Mutating a minibinder against a HEPN domain-containing protein

A tyrosine sits between a proline and a valine in a largely hydrophobic loop of the target, a HEPN domain-containing protein from Thermoprotei. That loop and its neighboring helices form the site for a helical minibinder of 82 residues.

Target sequence: MSFLLENAKNFFHDANRDFEEGIWNLSVFRSEQALQLCVKYKLYTYLGDYTKTHNLKELLEALKRFENVNVDSLMVDFLTQSYMSKRYLPYVFSKETAEKVLKFVENLMKMLKCL

Starting binder sequence: MDYAAIYDKALDNAKTDEEAIEILRKAVKRLRKLAEEYKRTGDEKVEKQAQRLFNVILEKLLAMSSKHPEQRKLLLEFMSIA

Co-folded model of the target and the binder:
Amino acid sequence: MSFLLENAKNFFHDANRDFEEGIWNLSVFRSEQALQLCVKYKLYTYLGDYTKTHNLKELLEALKRFENVNVDSLMVDFLTQSYMSKRYLPYVFSKETAEKVLKFVENLMKMLKCL
Amino acid sequence: MDYAAIYDKALDNAKTDEEAIEILRKAVKRLRKLAEEYKRTGDEKVEKQAQRLFNVILEKLLAMSSKHPEQRKLLLEFMSIA
């Protein structure tokens, strides 16, 4: 199941490239996708399977039984809602938002050994 | 009227999470009004004002470290406006 891990790493690198190019919305979405795949990979390592949901908060809740992850942050709620709605809001996220998302996802993926 | 600047300044001056949450609640209500006005009028100036206010709200919500239940409720309400 290493394709989940490799894809997670690739999406994270893509998110960094998007950020450097000033494509804030895409950077946010690719960061969330990277984290989603990382969490699915970790769940697979513990359980031999993983839920097929795209709900990041649900995935992190499941992982909490095996890893010390904080699922009660507004960042998790934001990323979950942003992906689940598949919402392209009429608004563009700021550079500041994209940077916070990148840093959050990087830190968590490093903690989970996906980076 | 520059709602983004007004709320940004008010949030910078907030002394507590409770004060910031109340300011944010008012800002979300204003954003909903701006979004509705844009849908009715197509006014590009209203759209730009809504865009700036959207980012002021989101940036402040994501910067807060408190686990106050009202913050989560407000974020979900905010995300529903679009």
């Amino acid at each position: 199941m290493s394709f989940l891990l490799e894809n997670a790493k690739n999406f994270f690198h893509d998110a960094n490239r998007d950020f450097e190019e000033g494509i804030w919305n895409l950077s946010v979405f690719r960061s969330e996708q990277a984290l989603q795949l990382c969490v699915k990979y970790k769940l697979y390592t513990y359980l031999g399977d993983y839920t097929k949901t795209h709900n990041l908060k649900e995935l992190l809740e499941a992982l909490k039984r095996f890893e010390n992850v904080n699922v009660d942050s507004l960042m998790v709620d934001f990323l979950t809602q942003s992906y689940m709605s598949k919402r392209y809001l009429p608004y563009v996220f700021s550079k500041e938002t994209a940077e916070k998302v990148l840093k959050f996802v990087e830190n968590l993926m490093k903690m989970l050994k996906c980076l | 009227m520059d709602y983004a600047a007004i709320y940004d300044k008010a949030l910078d001056n907030a002394k507590t999470d409770e004060e910031a949450i109340e300011i944010l609640r008012k800002a979300v209500k204003r954003l909903r009004k701006l979004a509705e006005e844009y849908k009715r009028t197509g006014d590009e100036k209203v759209e730009k004002q809504a865009q700036r206010l959207f980012n002021v709200i989101l940036e402040k919500l994501l910067a807060m470290s408190s686990k106050h239940p009202e913050q989560r409720k407000l974020l979900l309400e905010f995300m529903s406006i679009a």

Every structure and every effect on binding described here comes from computation, not from experiment.

At the start, the binder's helix 3 follows the loop. Its A50, Q51 and F54 lie against target Y91, while its Q51 and N55 hydrogen-bond to the loop's backbone. Binder L58 and L62, along with L75 and M79 of helix 4, gather around target F78, and binder R72 forms a salt bridge with target D77. All mutations are in the binder, and each design is built from and compared with the best so far, called the working design.

1. What does E47F do, given that E47 in helix 3 has no lasting contact with the target? Predicted affinity rises, and this becomes the working design. F47 rests against target P90 and Y91, while binder L62 reaches target K100 and binder A82 reaches target Y88. Proline and tyrosine rings are good partners for an aromatic side chain, which probably accounts for the gain.

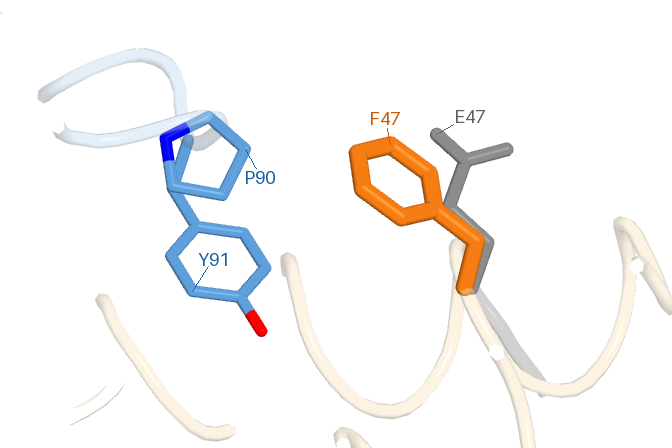
E47F beside target P90 and Y91, with the old side chain in gray, the new one in orange and target residues in blue. The close-ups each come from a single predicted structure, whose polar contacts are dashed; only those that persist from model to model count as bonds in the text.

2. How does F54I+L62W+A82Q fare, when F54 touches target Y91 and F93, L62 touches target M75, F78 and K100, and the terminal A82 touches target Y88? The design is predicted to bind more weakly and is set aside. W62 adds target L74 and T97, and Q82 forms backbone hydrogen bonds with the target loop, but I54 loses target F93, and binder F47 and A50 leave target Y91. These losses may outweigh the additions, though no single mutation can be blamed.

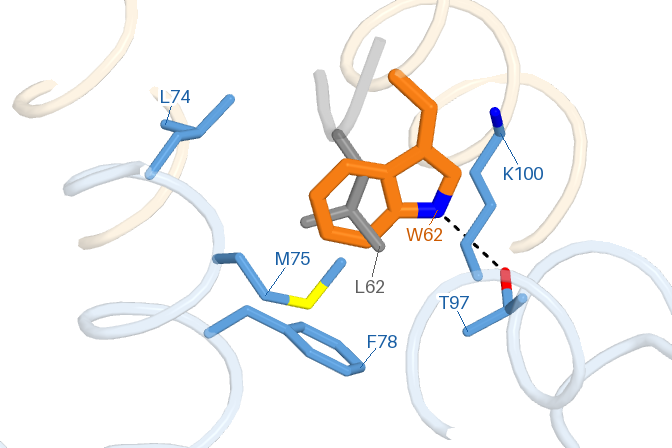
L62W among target L74, M75, F78, T97 and K100.

3. What comes of A63E, which puts a negative charge where helix 3 only grazes target K100? The predicted effect is negative, so A63 stays. Binder E63 and E59 both form salt bridges with that lysine, but binder L62 loses its packing against it, as does binder N55 against target S94. Exposed salt bridges may repay too little for the packing they displace.

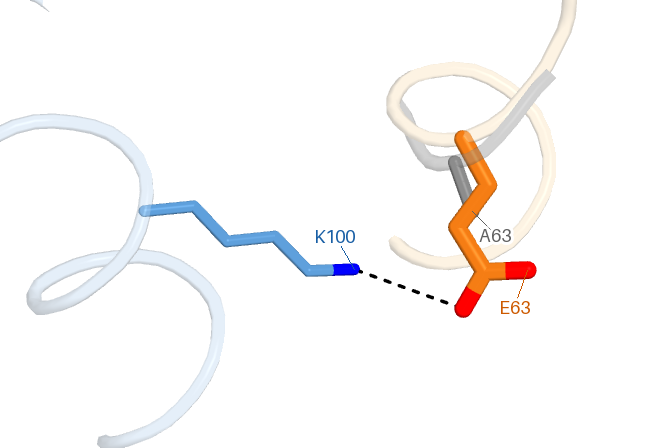
A63E beside target K100.

4. In helix 2, A35 only brushes target Y91, so what does the larger side chain of A35F bring? Predicted affinity falls, and the mutation is dropped. F35 reaches target P90, but binder A50 and Q51 lose their packing on target Y91. The added ring may shift the loop away from helix 3.

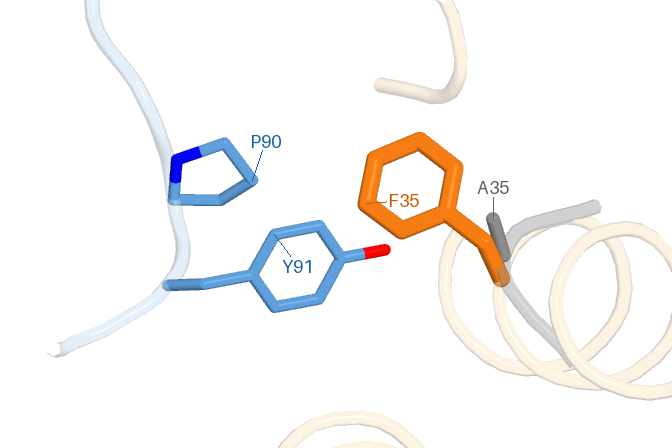
A35F with target P90 and Y91.

5. What follows from F54M+N55Y+L76D, where F54 meets target Y91 and F93, N55 hydrogen-bonds to the backbone of target V92 and S94, and L76 in helix 4 skims target Q81? The design is predicted to bind far more weakly and is discarded. It has no reliable modelled placement on the target. Disturbing both aromatic packing and backbone hydrogen bonds is a plausible cause, but the mutations cannot be separated.

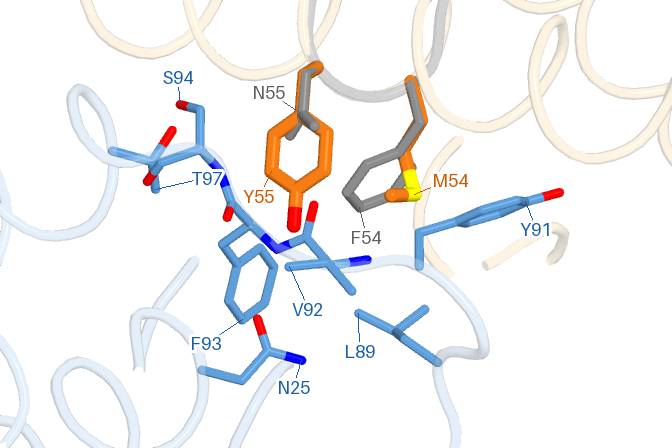
N55Y and F54M, overlaid on the working design's pose, with target L89, Y91, V92, F93 and S94.

6. What about F54V alone, which replaces the ring lying against target Y91 and F93? Predicted affinity falls steeply, so F54 stays. The binder's position is too uncertain to read contacts from. Valine is probably too short to fill the space beside those rings, and it is also less suited to a helix.

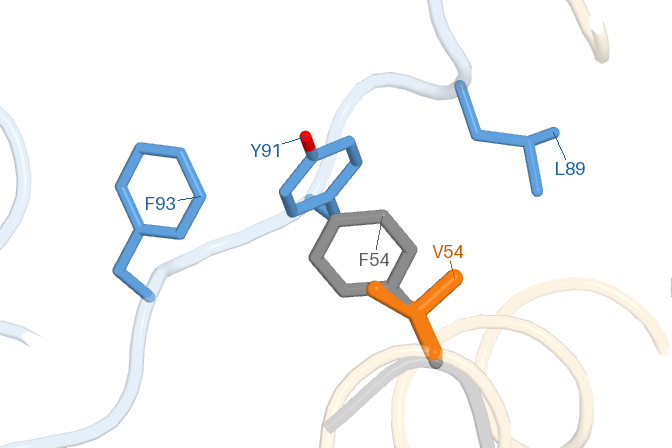
F54V with target L89, Y91 and F93.

7. Does M64V matter, when M64 in helix 3 makes only glancing contact with target L74? The predicted effect is strongly negative, and M64 is kept. No dependable binding arrangement emerges, which so faint a contact does not explain. The methionine may support the binder's own fold.

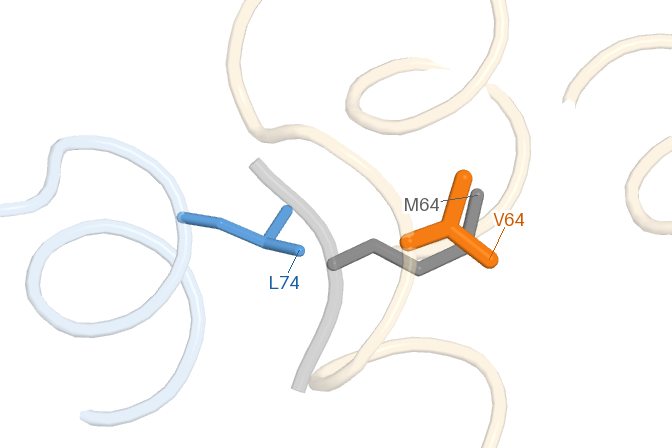
M64V near target L74.

8. Where does N55S+R72H+M79S lead, with N55 bonded to the target loop's backbone, R72 paired with target D77, and M79 resting on target F78, Q81 and S82? Predicted binding is much weaker, and the working design stands. The modelled complex is unreliable. Serines may be too short to preserve the hydrogen bonds and packing, and histidine is mostly uncharged, but each mutation's share is unknown.

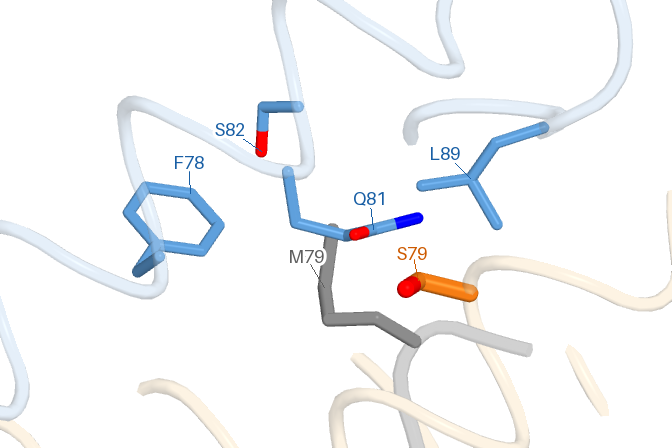
M79S with target F78, Q81, S82 and L89.

9. What happens with E59D+S65G+F78L, given that E59 hydrogen-bonds to target S94 near the like-charged target E96, while binder S65 in a loop and binder F78 in helix 4 have no persistent target contact? The design is predicted to bind more tightly, and all three mutations carry forward. D59 hydrogen-bonds to target S94 and T97, G65 grazes target D72 and L74, and L78 grazes target L89. The backbone of binder S66 gains a hydrogen bond to target D72, perhaps because the neighboring glycine lets the loop adjust, although this design isolates no mutation.

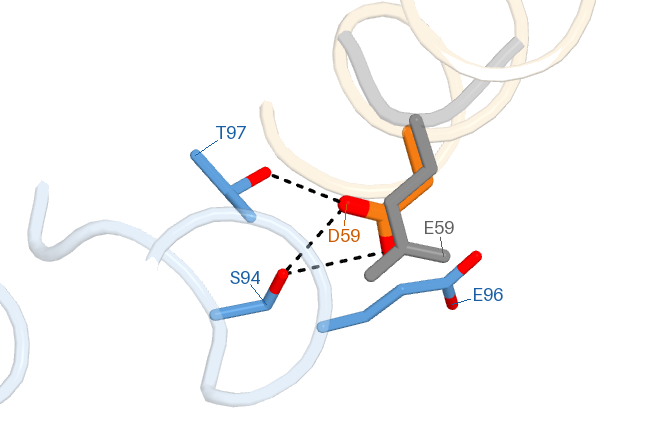
E59D with target S94, E96 and T97.

10. How does the interface respond to A50R+Q51N+R72F, when A50 and Q51 touch target Y91, Q51 also hydrogen-bonds to the backbone of target V92, and R72 pairs with target D77? Predicted affinity falls sharply, and none of these is kept. N51 retains the hydrogen bond, but F72 cannot form the salt bridge. R50 now lies on target P90 and Y91 while binder F47 loses both, so competition for that surface may contribute.

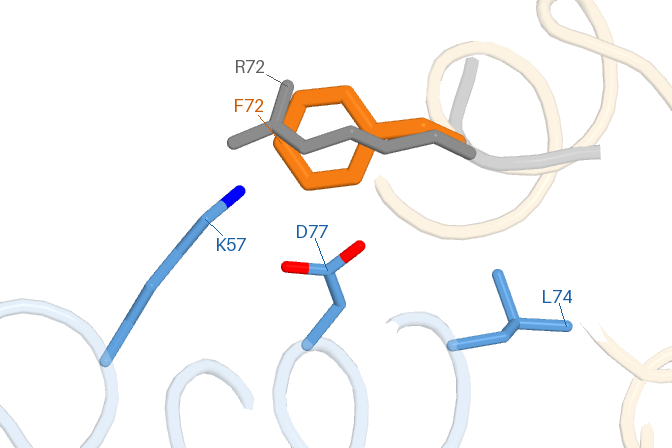
R72F with target K57, L74 and D77.

11. What results from L61R+R72E+A82S, where L61 in helix 3 brushes target L74, R72 pairs with target D77, and A82 now only skims target Y88 and P90? This design is predicted to bind far more weakly and is set aside. Its placement on the target is uncertain. E72 could be repelled by target D77, and R61 could disturb the binder's core, but neither is tested alone.

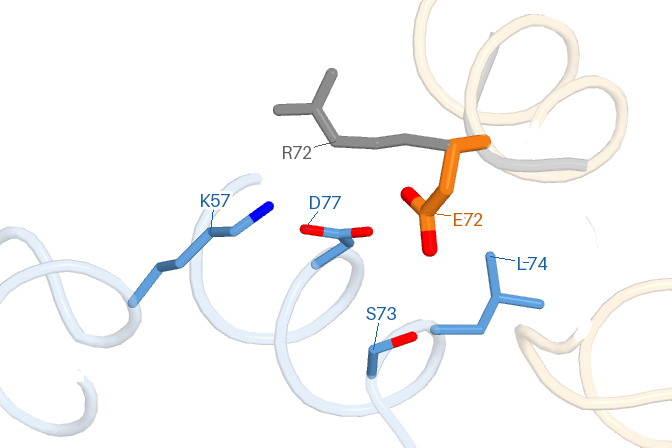
R72E, overlaid on the working design's pose, with target K57, S73, L74 and D77.

12. With M79 now nestled among target F78, Q81, S82, L89 and F93, what does M79R do? The predicted effect is large and negative, so methionine stays. Of those partners R79 keeps only Q81, and it comes close to target R87. A positive charge probably suits neither the largely hydrophobic patch nor the nearby arginine.

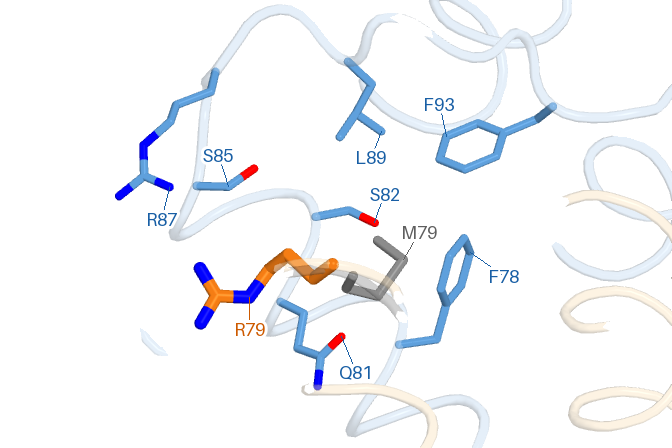
M79R with target F78, Q81, R87, L89 and F93.

13. What if D59E restores the longer acid, where D59 hydrogen-bonds to target S94 and T97? Predicted affinity is about the same, and the working design keeps D59. E59 bonds to target S94 but not T97, and stays near target E96. This suggests that the gain in design 9 owes more to S65G, F78L or both than to E59D.

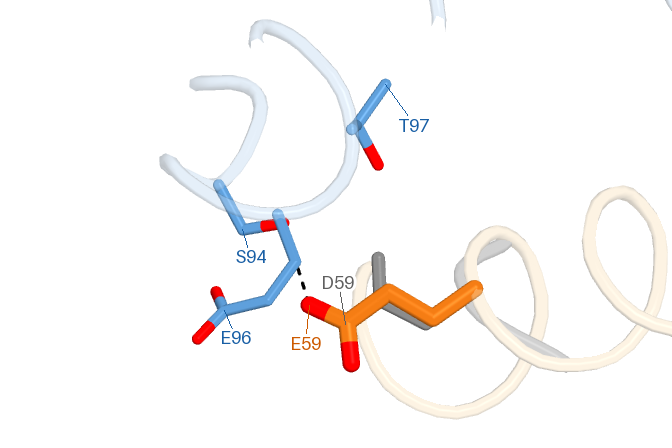
D59E with target S94, E96 and T97.

14. How does R72K compare, given that R72 forms its salt bridge with target D77 close to target K57? Predicted binding hardly changes, and R72 is retained. K72 still lies against target D77, though without the salt bridge. That particular bond seems dispensable when a long, positively charged side chain remains.

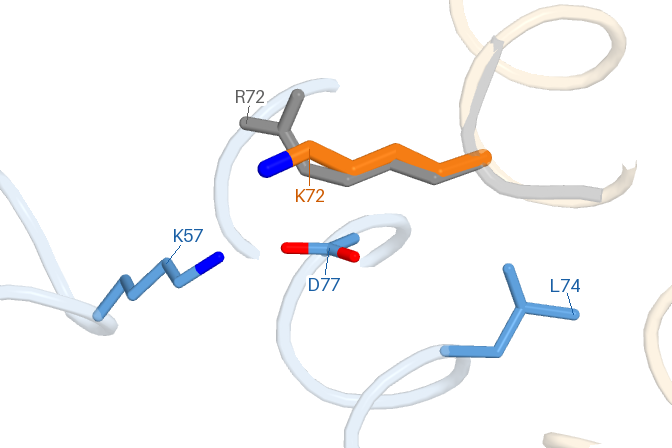
R72K with target K57, L74 and D77.

15. What does F47W do by enlarging the ring that rests on target P90 and Y91? The predicted effect is roughly neutral, so F47 stays. W47 covers the same residues, while binder A50 loses target Y91 and binder M79 loses target F93. Either aromatic ring appears to serve, with no net benefit from extra bulk.

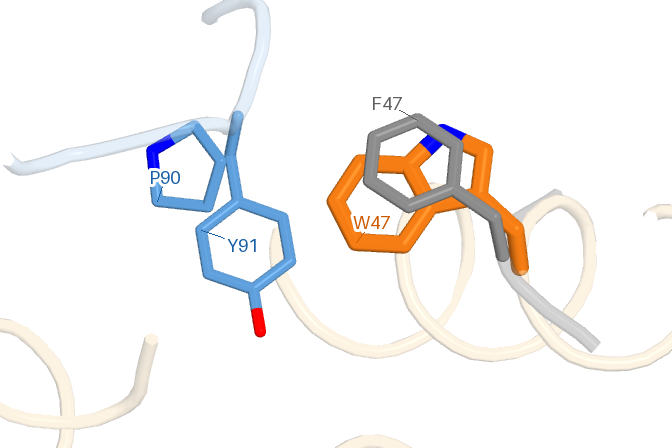
F47W with target P90 and Y91.

16. What does R72F do on its own, replacing the arginine paired with target D77? Predicted affinity falls, and arginine remains. F72 still touches target D77, and binder S66 loses its backbone hydrogen bond to target D72. Since lysine is tolerated without a salt bridge, the likely cost lies in putting an uncharged, hydrophobic ring beside an acid.

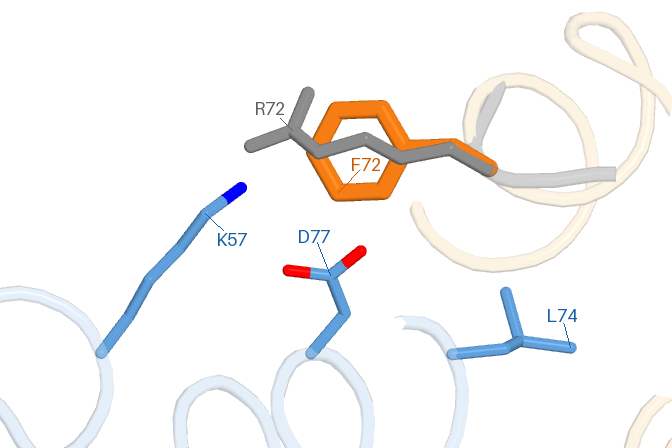
R72F as a single mutation, with target K57, L74 and D77.

17. How does L31S+F47L+N55H turn out, when L31 in helix 2 grazes target Y91, F47 covers target P90 and Y91, and N55 hydrogen-bonds to the backbone of target V92 and S94? It is predicted to bind much more weakly and is dropped. S31 has no lasting target contact, L47 keeps only target P90, and H55 hydrogen-bonds only to target V92, which binder Q51 releases. The hold on the loop seems to loosen in several places, with no single mutation clearly responsible.

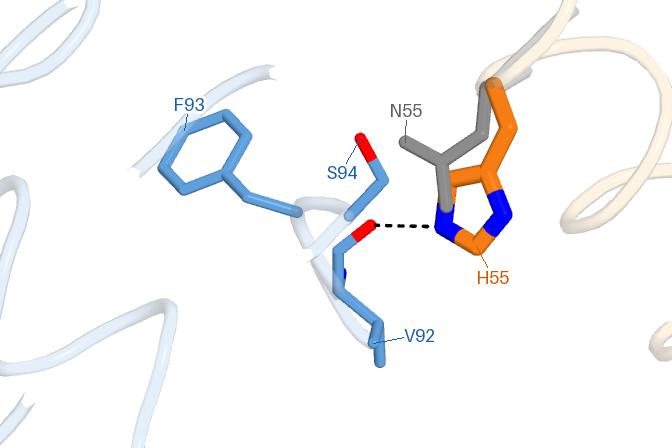
N55H with target V92, F93 and S94.

18. What does A82N change at the binder's C terminus, where alanine lightly touches target Y88 and P90? The predicted effect is positive, and N82 joins the working design. The asparagine touches the same residues just as lightly, so the contacts do not explain the gain.

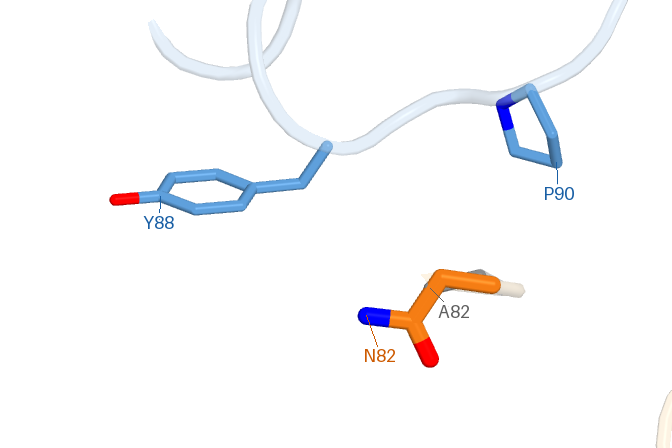
A82N near target Y88 and P90.

19. What happens when F54Y adds a hydroxyl to the ring seated against target L89, Y91 and F93? The design is predicted to bind more weakly, so F54 stays. Y54 keeps target Y91 and F93, but both it and binder M79 lose target L89, and binder F47 loses target P90. The polar hydroxyl probably fits poorly in this hydrophobic cluster.

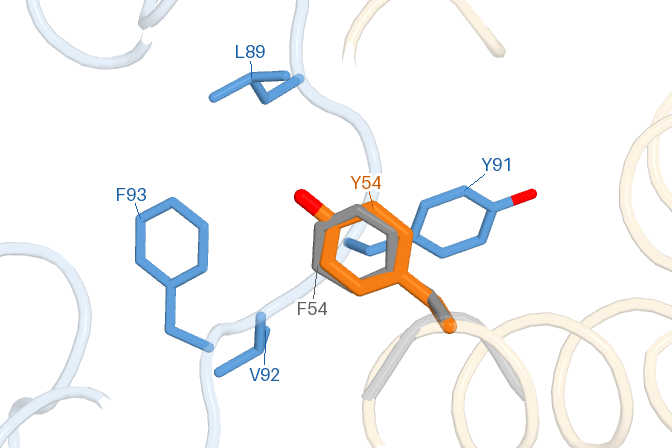
F54Y with target L89, Y91, V92 and F93.

The best design overall is design 18, which carries E47F+E59D+S65G+F78L+A82N and is predicted to bind far more tightly than the start, with a confidently modelled interface.

Final binder sequence: MDYAAIYDKALDNAKTDEEAIEILRKAVKRLRKLAEEYKRTGDEKVFKQAQRLFNVILDKLLAMGSKHPEQRKLLLELMSIN

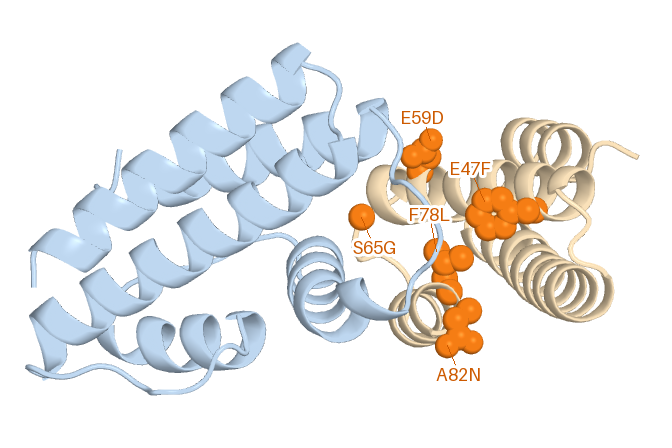
The whole final complex, with the target in pale blue, the binder in pale orange and side chains that differ from the start as orange spheres.

The predictions favor a binder that holds both the target loop from L89 to S94 and the surface around target F78. Binder position 47 suits an aromatic ring, phenylalanine or tryptophan, against target P90 and Y91, while position 54 prefers phenylalanine to valine or tyrosine. Binder Q51 and N55 supply amide hydrogen bonds to the loop's backbone, and binder L58, L62 and L75 cover target F78, though none of these is mutated alone. Binder M79 links the two regions with a flexible, hydrophobic side chain.

At the polar edges, the predictions favor arginine or lysine at binder position 72 beside target D77, accept either acid at binder position 59, and prefer asparagine to alanine at the binder's C terminus. They argue against arginine at binder position 79, valine at 64, glutamate at 63, and phenylalanine at 35 or 72. More broadly, they give no reward here to new contacts that pull helix 3 away from target Y91.